# Engineering a nanobody against coiled-coil domain-containing protein 58

The target was coiled-coil domain-containing protein 58 from Spizellomyces.

Target sequence: MMDPTVNPAVCEDFSLFKRVLKDLRTLDDNVVPRLNALTTRSVDLNKSCRAFYEQLDESYRHRERLISKCKHLTDERIATKRKQLEEQPNDIDLKLSIQADEAKARAINAEFTVEEILRERTSEVFKARCWGTLVSEDFWKVLR

Starting nanobody, numbered sequentially along the chain: EVQLVESGGGLVQAGGSLRLSCVASGITKPQISMAWYRQPPGNERDWVATIIGRIPVYADSVKGRFTVSRDNAKNTLYLQMNSLEPEDTATYYCWDEDNEIWGQGTLVTVSS

The predicted pose of the binder on its target:
């Protein structure tokens, strides 16, 4: 039975993976105008800040699941190809395929560092504008 | 709690079109990833399409014929199905990944 939580098609196409991740990150990219709109338009700032916190939480957990799943699937593919290479050590196409997957794995893993940078910036803005909404420091940590 | 209700299924001739809707109520978590699955008679449930944020992703068997979209103001996920063929006959299910809930399904029958 297919696992519905992460679709492998997203992980197999790196440009699609990057597009999805970039789209989900617009929440952080737009944090200043989003929070300015809440402080200008909201009747109840604390309620609006908690709603935004819940959007961040779901987005952060989803992004962590996506990056982790795609990293895992890529690592499994590399391990399989390395076993095949042991039986056919002169297969140039296989060697090149492994090198391409290793570069993809490094690029996927680097997205955790991007997550850390974004959350550090978002946390500063959130704490300044939503000072009445207490959020643990662990919330801003990236789960690898 | 969250409920997903699919509608728009029915009987259609091959080559025809249908538009499925999935209306969500009782949402407790933001809906980031929503999907359509289908279960042909006597078979396992197969993935059809997903929309993650604004980005749609399709199974190869439906690319170019099906379009997934959503209207956040109405809390509704859509599946536009064009150029339908008998192999598209199935019960279609809506899946909310973030709230981890299935709809009850809507039957699509494509006659030759």
């Amino acid at each position: 039975m297919m696992d519905p939580t992460v679709n492998p098609a997203v992980c197999e196409d790196f440009s699609l993976f990057k597009r999805v991740l970039k789209d989900l990150r617009t929440l952080d990219d737009n944090v200043v105008p989003r929070l300015n709109a809440l402080t200008t338009r909201s009747v109840d700032l604390n309620k609006s800040c908690r709603a935004f916190y819940e959007q961040l939480d779901e987005s952060y957990r989803h992004r962590e699941r996506l990056i982790s799943k795609c990293k895992h699937l890529t690592d499994e593919r590399i391990a399989t190809k390395r076993k095949q290479l042991e039986e056919q050590p002169n297969d140039i196409d296989l060697k090149l395929s492994i090198q391409a997957d290793e570069a993809k794995a490094r690029a996927i893993n680097a997205e955790f560092t991007v997550e850390e940078i974004l959350r550090e910036r978002t946390s500063e803005v959130f704490k300044a504008r939503c000072w009445g909404t207490l959020v643990s420091e662990d919330f801003w940590k990236v789960l690898r | 709690e969250v409920q997903l209700v699919e509608s728009g299924g029915g009987l259609v001739q091959a080559g025809g079109s249908l538009r499925l809707s999935c209306v969500a109520s009782g949402i407790t978590k933001p809906q980031i990833s929503m999907a359509w699955y289908r279960q042909p008679p006597g078979n396992e449930r197969d993935w059809v399409a997903t929309i993650i944020g604004r980005i749609p992703v399709y199974a190869d068997s439906v690319k170019g014929r099906f379009t997934v979209s959503r209207d956040n103001a109405k809390n509704t996920l859509y599946l536009q199905m064009n150029s339908l063929e008998p192999e598209d006959t199935a019960t279609y299910y809506c899946w909310d990944e973030d709230n981890e809930i299935w709809g009850q399904g809507t039957l699509v029958t494509v006659s030759s």

All structures were computer-generated, and the effects on binding were predicted from them rather than measured.

## CDR3 and CDR1 at the target's Glu58 and His62

The first mutant, D98F in the nanobody's CDR3, made the modelled interaction much weaker. Asp98 had formed a hydrogen bond to target His62 and a salt bridge to Arg65, although it lay against the like-charged Glu58. With phenylalanine, the binder could not be placed reliably, so poor accommodation of the ring remained only a possible explanation.

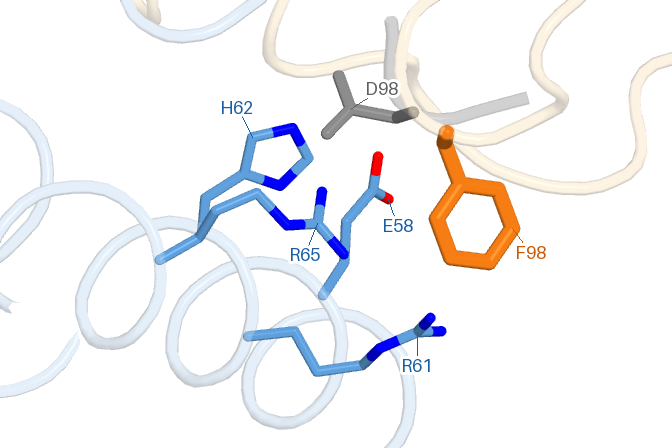
D98F is shown near target Glu58, His62 and Arg65, with the old side chain gray, the new one orange and target residues blue. Throughout, dashed lines are the polar contacts of just the one model drawn; the text counts only contacts that most of the models share.

With D98S, the modelled interface improved. Ser98 gave up the bonds to target His62 and Arg65 but hydrogen-bonded to Glu58, suggesting that relief of charge repulsion outweighed those losses. Binder Pro30 also gained contact with target Glu54, while binder Ile32 lost contact with target Ser59. This mutant became the current lead.

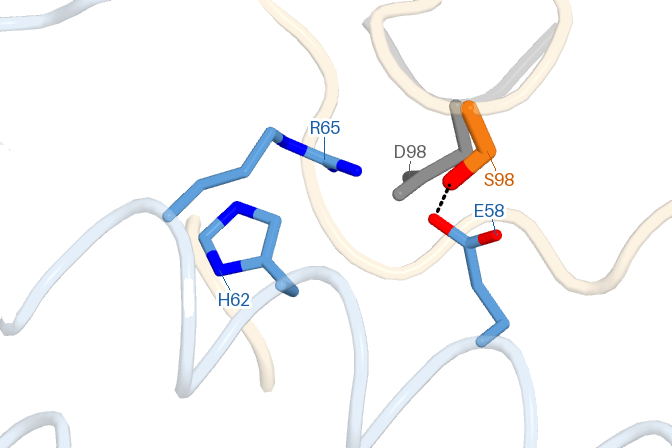
D98S is shown beside target Glu58, His62 and Arg65.

The CDR1 swap I32Q had a strongly negative predicted effect. Ile32 had rested against target Glu58 and His62, whereas glutamine kept only the Glu58 contact. A compact hydrophobic side chain probably suited the histidine ring better than a flexible amide.

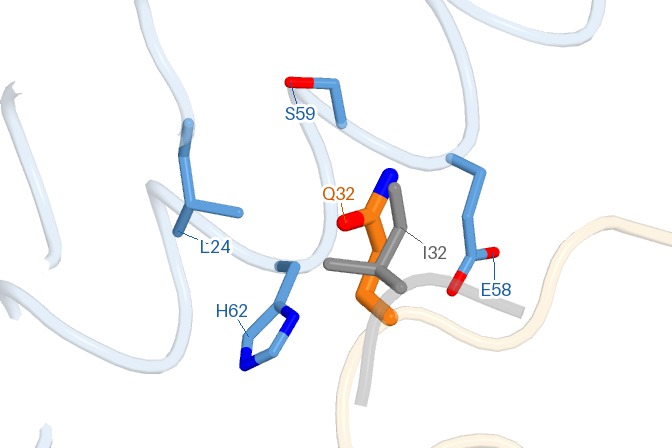
I32Q appears with target Glu58, Ser59 and His62.

## The loops facing the target's helices

R54W/E97S, spanning CDR2 and CDR3, caused the modelled interface to deteriorate sharply. Trp54 kept the backbone hydrogen bond to target Asp23 but lost arginine's salt bridge and packing. Ser97 scarcely reached target His62 and Arg65, to which Glu97 had bonded, and binder Trp95 lost its hydrogen bond to the backbone of target Pro4. Either swap could have been responsible.

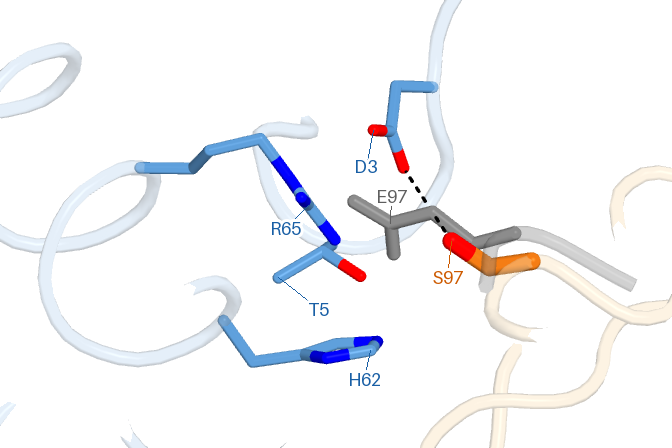
E97S is drawn with target Thr5, His62 and Arg65.

For I52Y in CDR2, the predicted effect was about neutral. Tyrosine kept contact with target Val20 and exchanged Leu24 and His62 for packing on Val10 and a hydrogen bond to Asn7. Binder Ser33 gained a hydrogen bond to target His62, while binder Pro30, Val57 and Trp95 lost interactions. Gains and losses apparently cancelled, and Ile52 stayed.

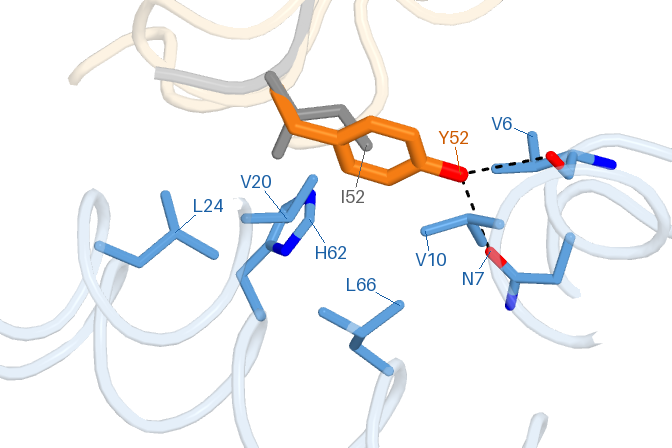
I52Y is shown among target Asn7, Val10, Val20, Leu24 and His62.

The modelled interaction became far weaker with I32W. No dependable binding arrangement emerged, so the new contacts were unknown. Tryptophan may have been too large for the space isoleucine occupied against target Glu58 and His62.

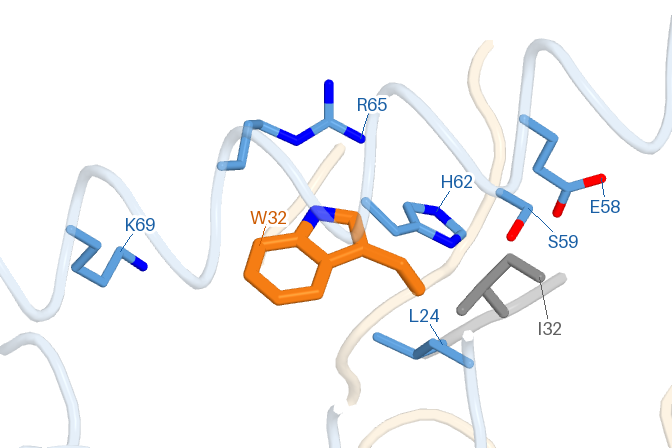
I32W appears near target Leu24, Glu58, Ser59 and His62.

I32R/I55V had a large negative predicted effect. It replaced isoleucines that had packed against target Glu58 and His62 (position 32) and Val20 and Asp23 (position 55, in CDR2). The resulting complex was too uncertain to interpret. The earlier results at position 32 cast suspicion on arginine, but neither swap was tested alone.

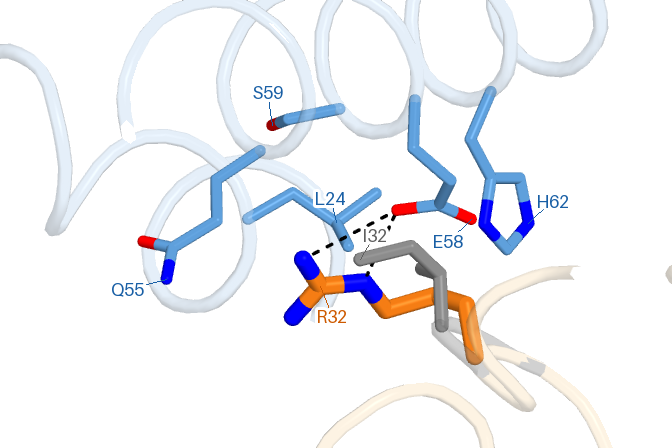
I32R is drawn beside target Gln55, Glu58, Ser59 and His62.

## CDR2 at the target's Asn7 and Asp23

T50F strengthened the modelled interaction. Thr50 had hydrogen-bonded to Asn7 in the target's N-terminal loop; phenylalanine packed against that residue instead, and binder Val57 lost contact with target Val10. A broad ring lying against the amide may have been worth more than the hydrogen bond. Phe50 joined Ser98 in the current lead.

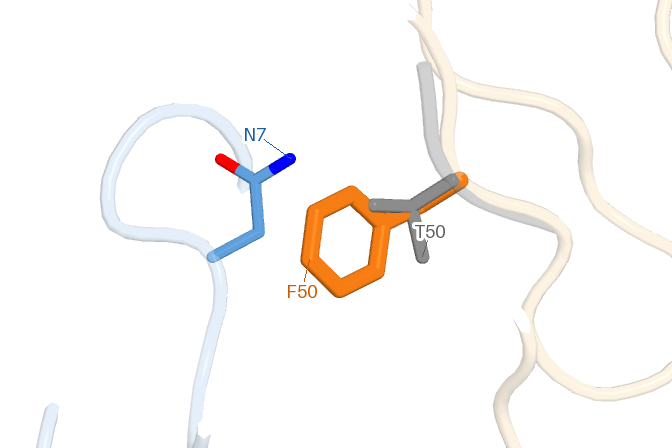
T50F is shown next to target Asn7.

The predicted effect of R54S/S98N was positive. Ser54 replaced arginine's salt bridge and packing at target Asp23 with a side-chain hydrogen bond, keeping the backbone one. Asn98, like serine, packed against and hydrogen-bonded to target Glu58. Both positions thus offered a small neutral donor to a carboxylate, although their contributions could not be separated. Both swaps were carried forward.

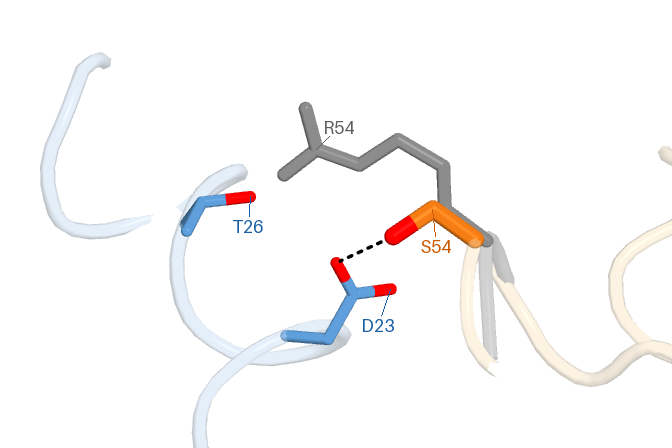
R54S appears with target Asp23 and Thr26.

## Position 54 and the surrounding loops

P30Y/S54T left the modelled interface essentially unchanged in quality. In CDR1, Tyr30 lay against target Gln55 and Glu58, as proline had. Thr54 preserved serine's hydrogen bonding to target Asp23 and added some packing. The similar contacts were consistent with the similar outcome, and the current lead was retained.

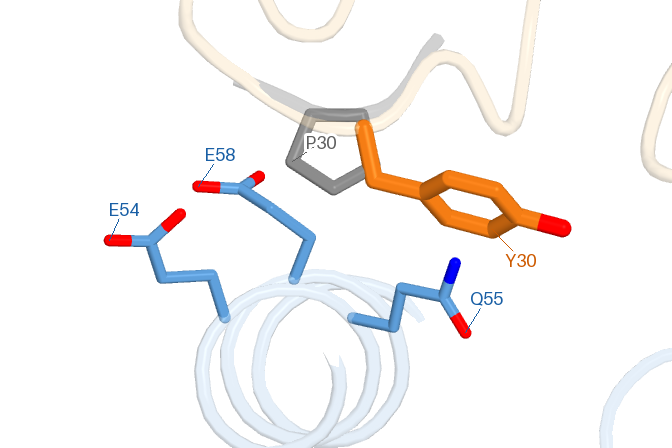
P30Y is drawn near target Glu54, Gln55 and Glu58.

With S54N/E97D, the modelled interaction got weaker. Asn54 maintained the hydrogen bonds to target Asp23 and packed against it, but Asp97 only grazed the target and lost the salt bridge to its Arg65. Aspartate has glutamate's charge but is one methylene shorter, so insufficient reach was the likelier cause, though this pair did not isolate it.

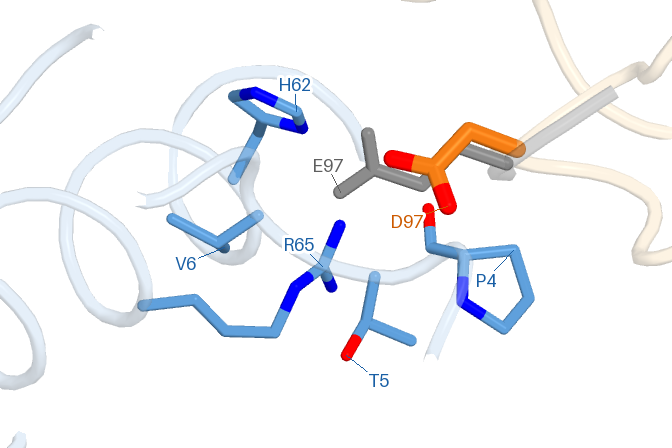
E97D is shown with target Thr5, Val6, His62 and Arg65.

The modelled interface deteriorated with S54Y/V57A, both in CDR2. Tyr54 held target Asp23 through the backbone hydrogen bond alone. Ala57 still touched target Leu16, and binder Phe50 gained contact with target Val10. The loss of serine's hydrogen bond, alanine's smaller hydrophobic surface, or both could have accounted for the decline.

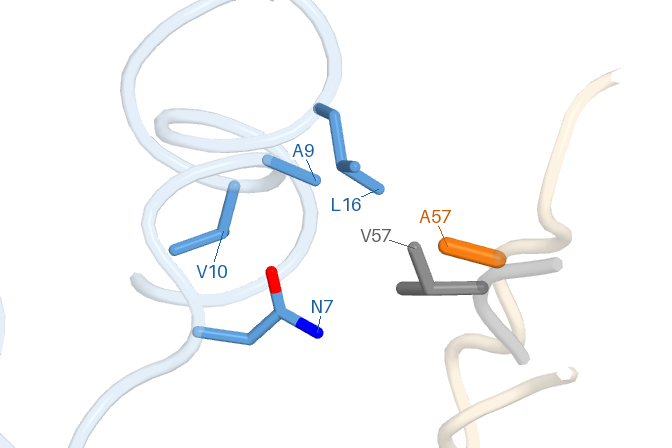
V57A appears beside target Val10 and Leu16.

## The target's N-terminal loop and the Glu58 helix

F50Q/W95M weakened the modelled interaction greatly. Gln50 merely brushed target Asn7, where phenylalanine had packed. In CDR3, Met95 found no lasting partner, whereas tryptophan had packed on target Pro4 and bonded to its backbone. Binder Ile32 and Glu97 also lost their respective contacts with target His62 and Arg65, and binder Lys29 approached the like-charged target Arg61. One or both aromatic residues may have helped position the wider interface.

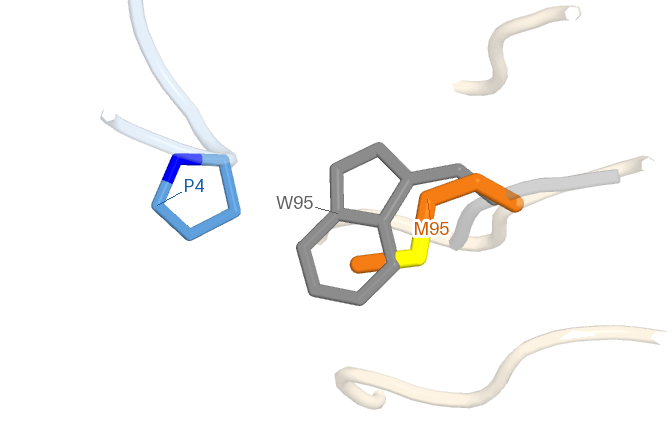
W95M is drawn with target Pro4.

For F50Y/N98V, the predicted effect was strongly negative. Tyr50 still packed against target Asn7, while Val98 touched target Glu58 without hydrogen-bonding to it. Binder Glu97 traded its salt bridge with target Arg65 for a hydrogen bond to the backbone of target Val6. These CDR3 losses offered a plausible explanation, but an effect of the tyrosine hydroxyl could not be excluded.

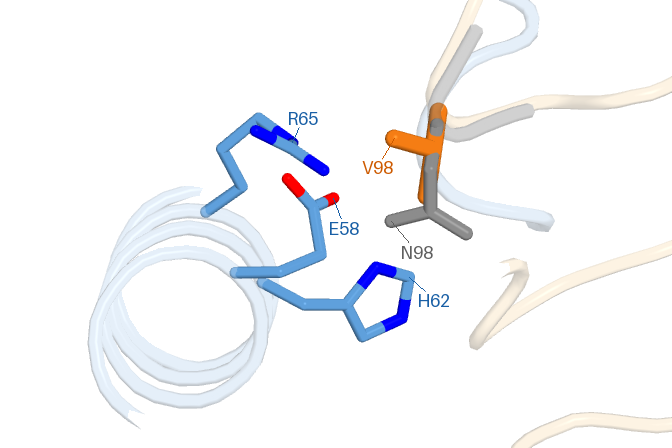
N98V is shown near target Glu58, His62 and Arg65.

P30S made the modelled interface deteriorate severely. Serine gained backbone and side-chain hydrogen bonds to target Glu58 but lost proline's packing on target Gln55. Meanwhile, binder Asn98 left Glu58 and bonded to target Arg65. Because Tyr30 had kept the Gln55 contact and been tolerated, lost packing or the rearrangement around Glu58 seemed a better explanation than a strict need for proline.

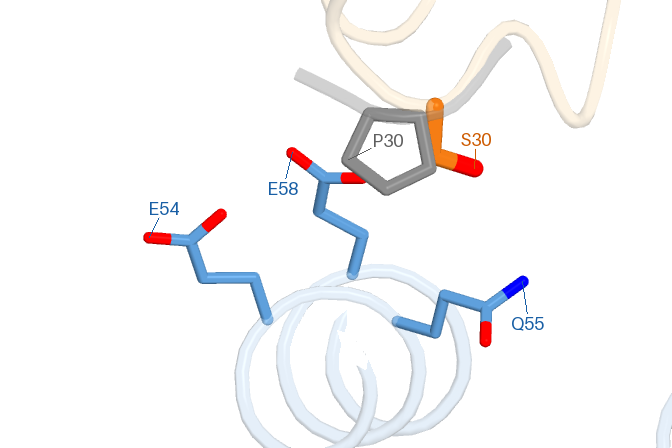
P30S appears with target Glu54, Gln55 and Glu58.

## What the target wants from a binder

The best design overall carried T50F/R54S/D98N. Its modelled interaction was far stronger than that of the starting nanobody, and its interface was predicted with confidence.

Final sequence: EVQLVESGGGLVQAGGSLRLSCVASGITKPQISMAWYRQPPGNERDWVAFIIGSIPVYADSVKGRFTVSRDNAKNTLYLQMNSLEPEDTATYYCWDENNEIWGQGTLVTVSS

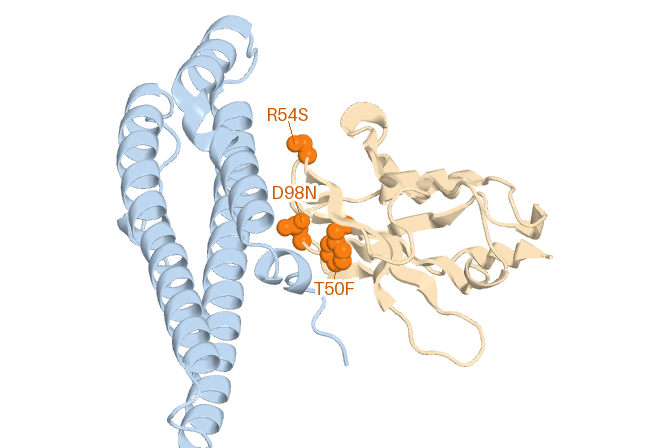
The whole final complex is shown with the target pale blue, the binder pale orange and side chains that differ from the start as orange spheres.

The predictions favored small, neutral hydrogen-bond donors opposite the target's acidic residues: serine at binder position 54 for Asp23, with threonine apparently tolerated, and asparagine or serine at 98 for Glu58. At binder position 97, they favored glutamate, long enough to reach target Arg65.

For packing, they favored binder Ile32 against target His62, Phe50 against target Asn7, and a residue at 30, such as proline or tyrosine, that covered target Gln55. Binder Ile52, Ile55 and Val57 met the target's hydrophobic Leu16, Val20 and Leu24, with tyrosine tolerated at 52, and binder Trp95 covered target Pro4. The evidence for positions 54, 55, 57, 95 and 97 came only from paired swaps and was less certain.

The predictions argued against polar or bulky replacements at 32, serine at 30, and acidic or hydrophobic residues at 98. More tentatively, they disfavored shortening Glu97 or removing the aromatic rings at 50 and 95 together.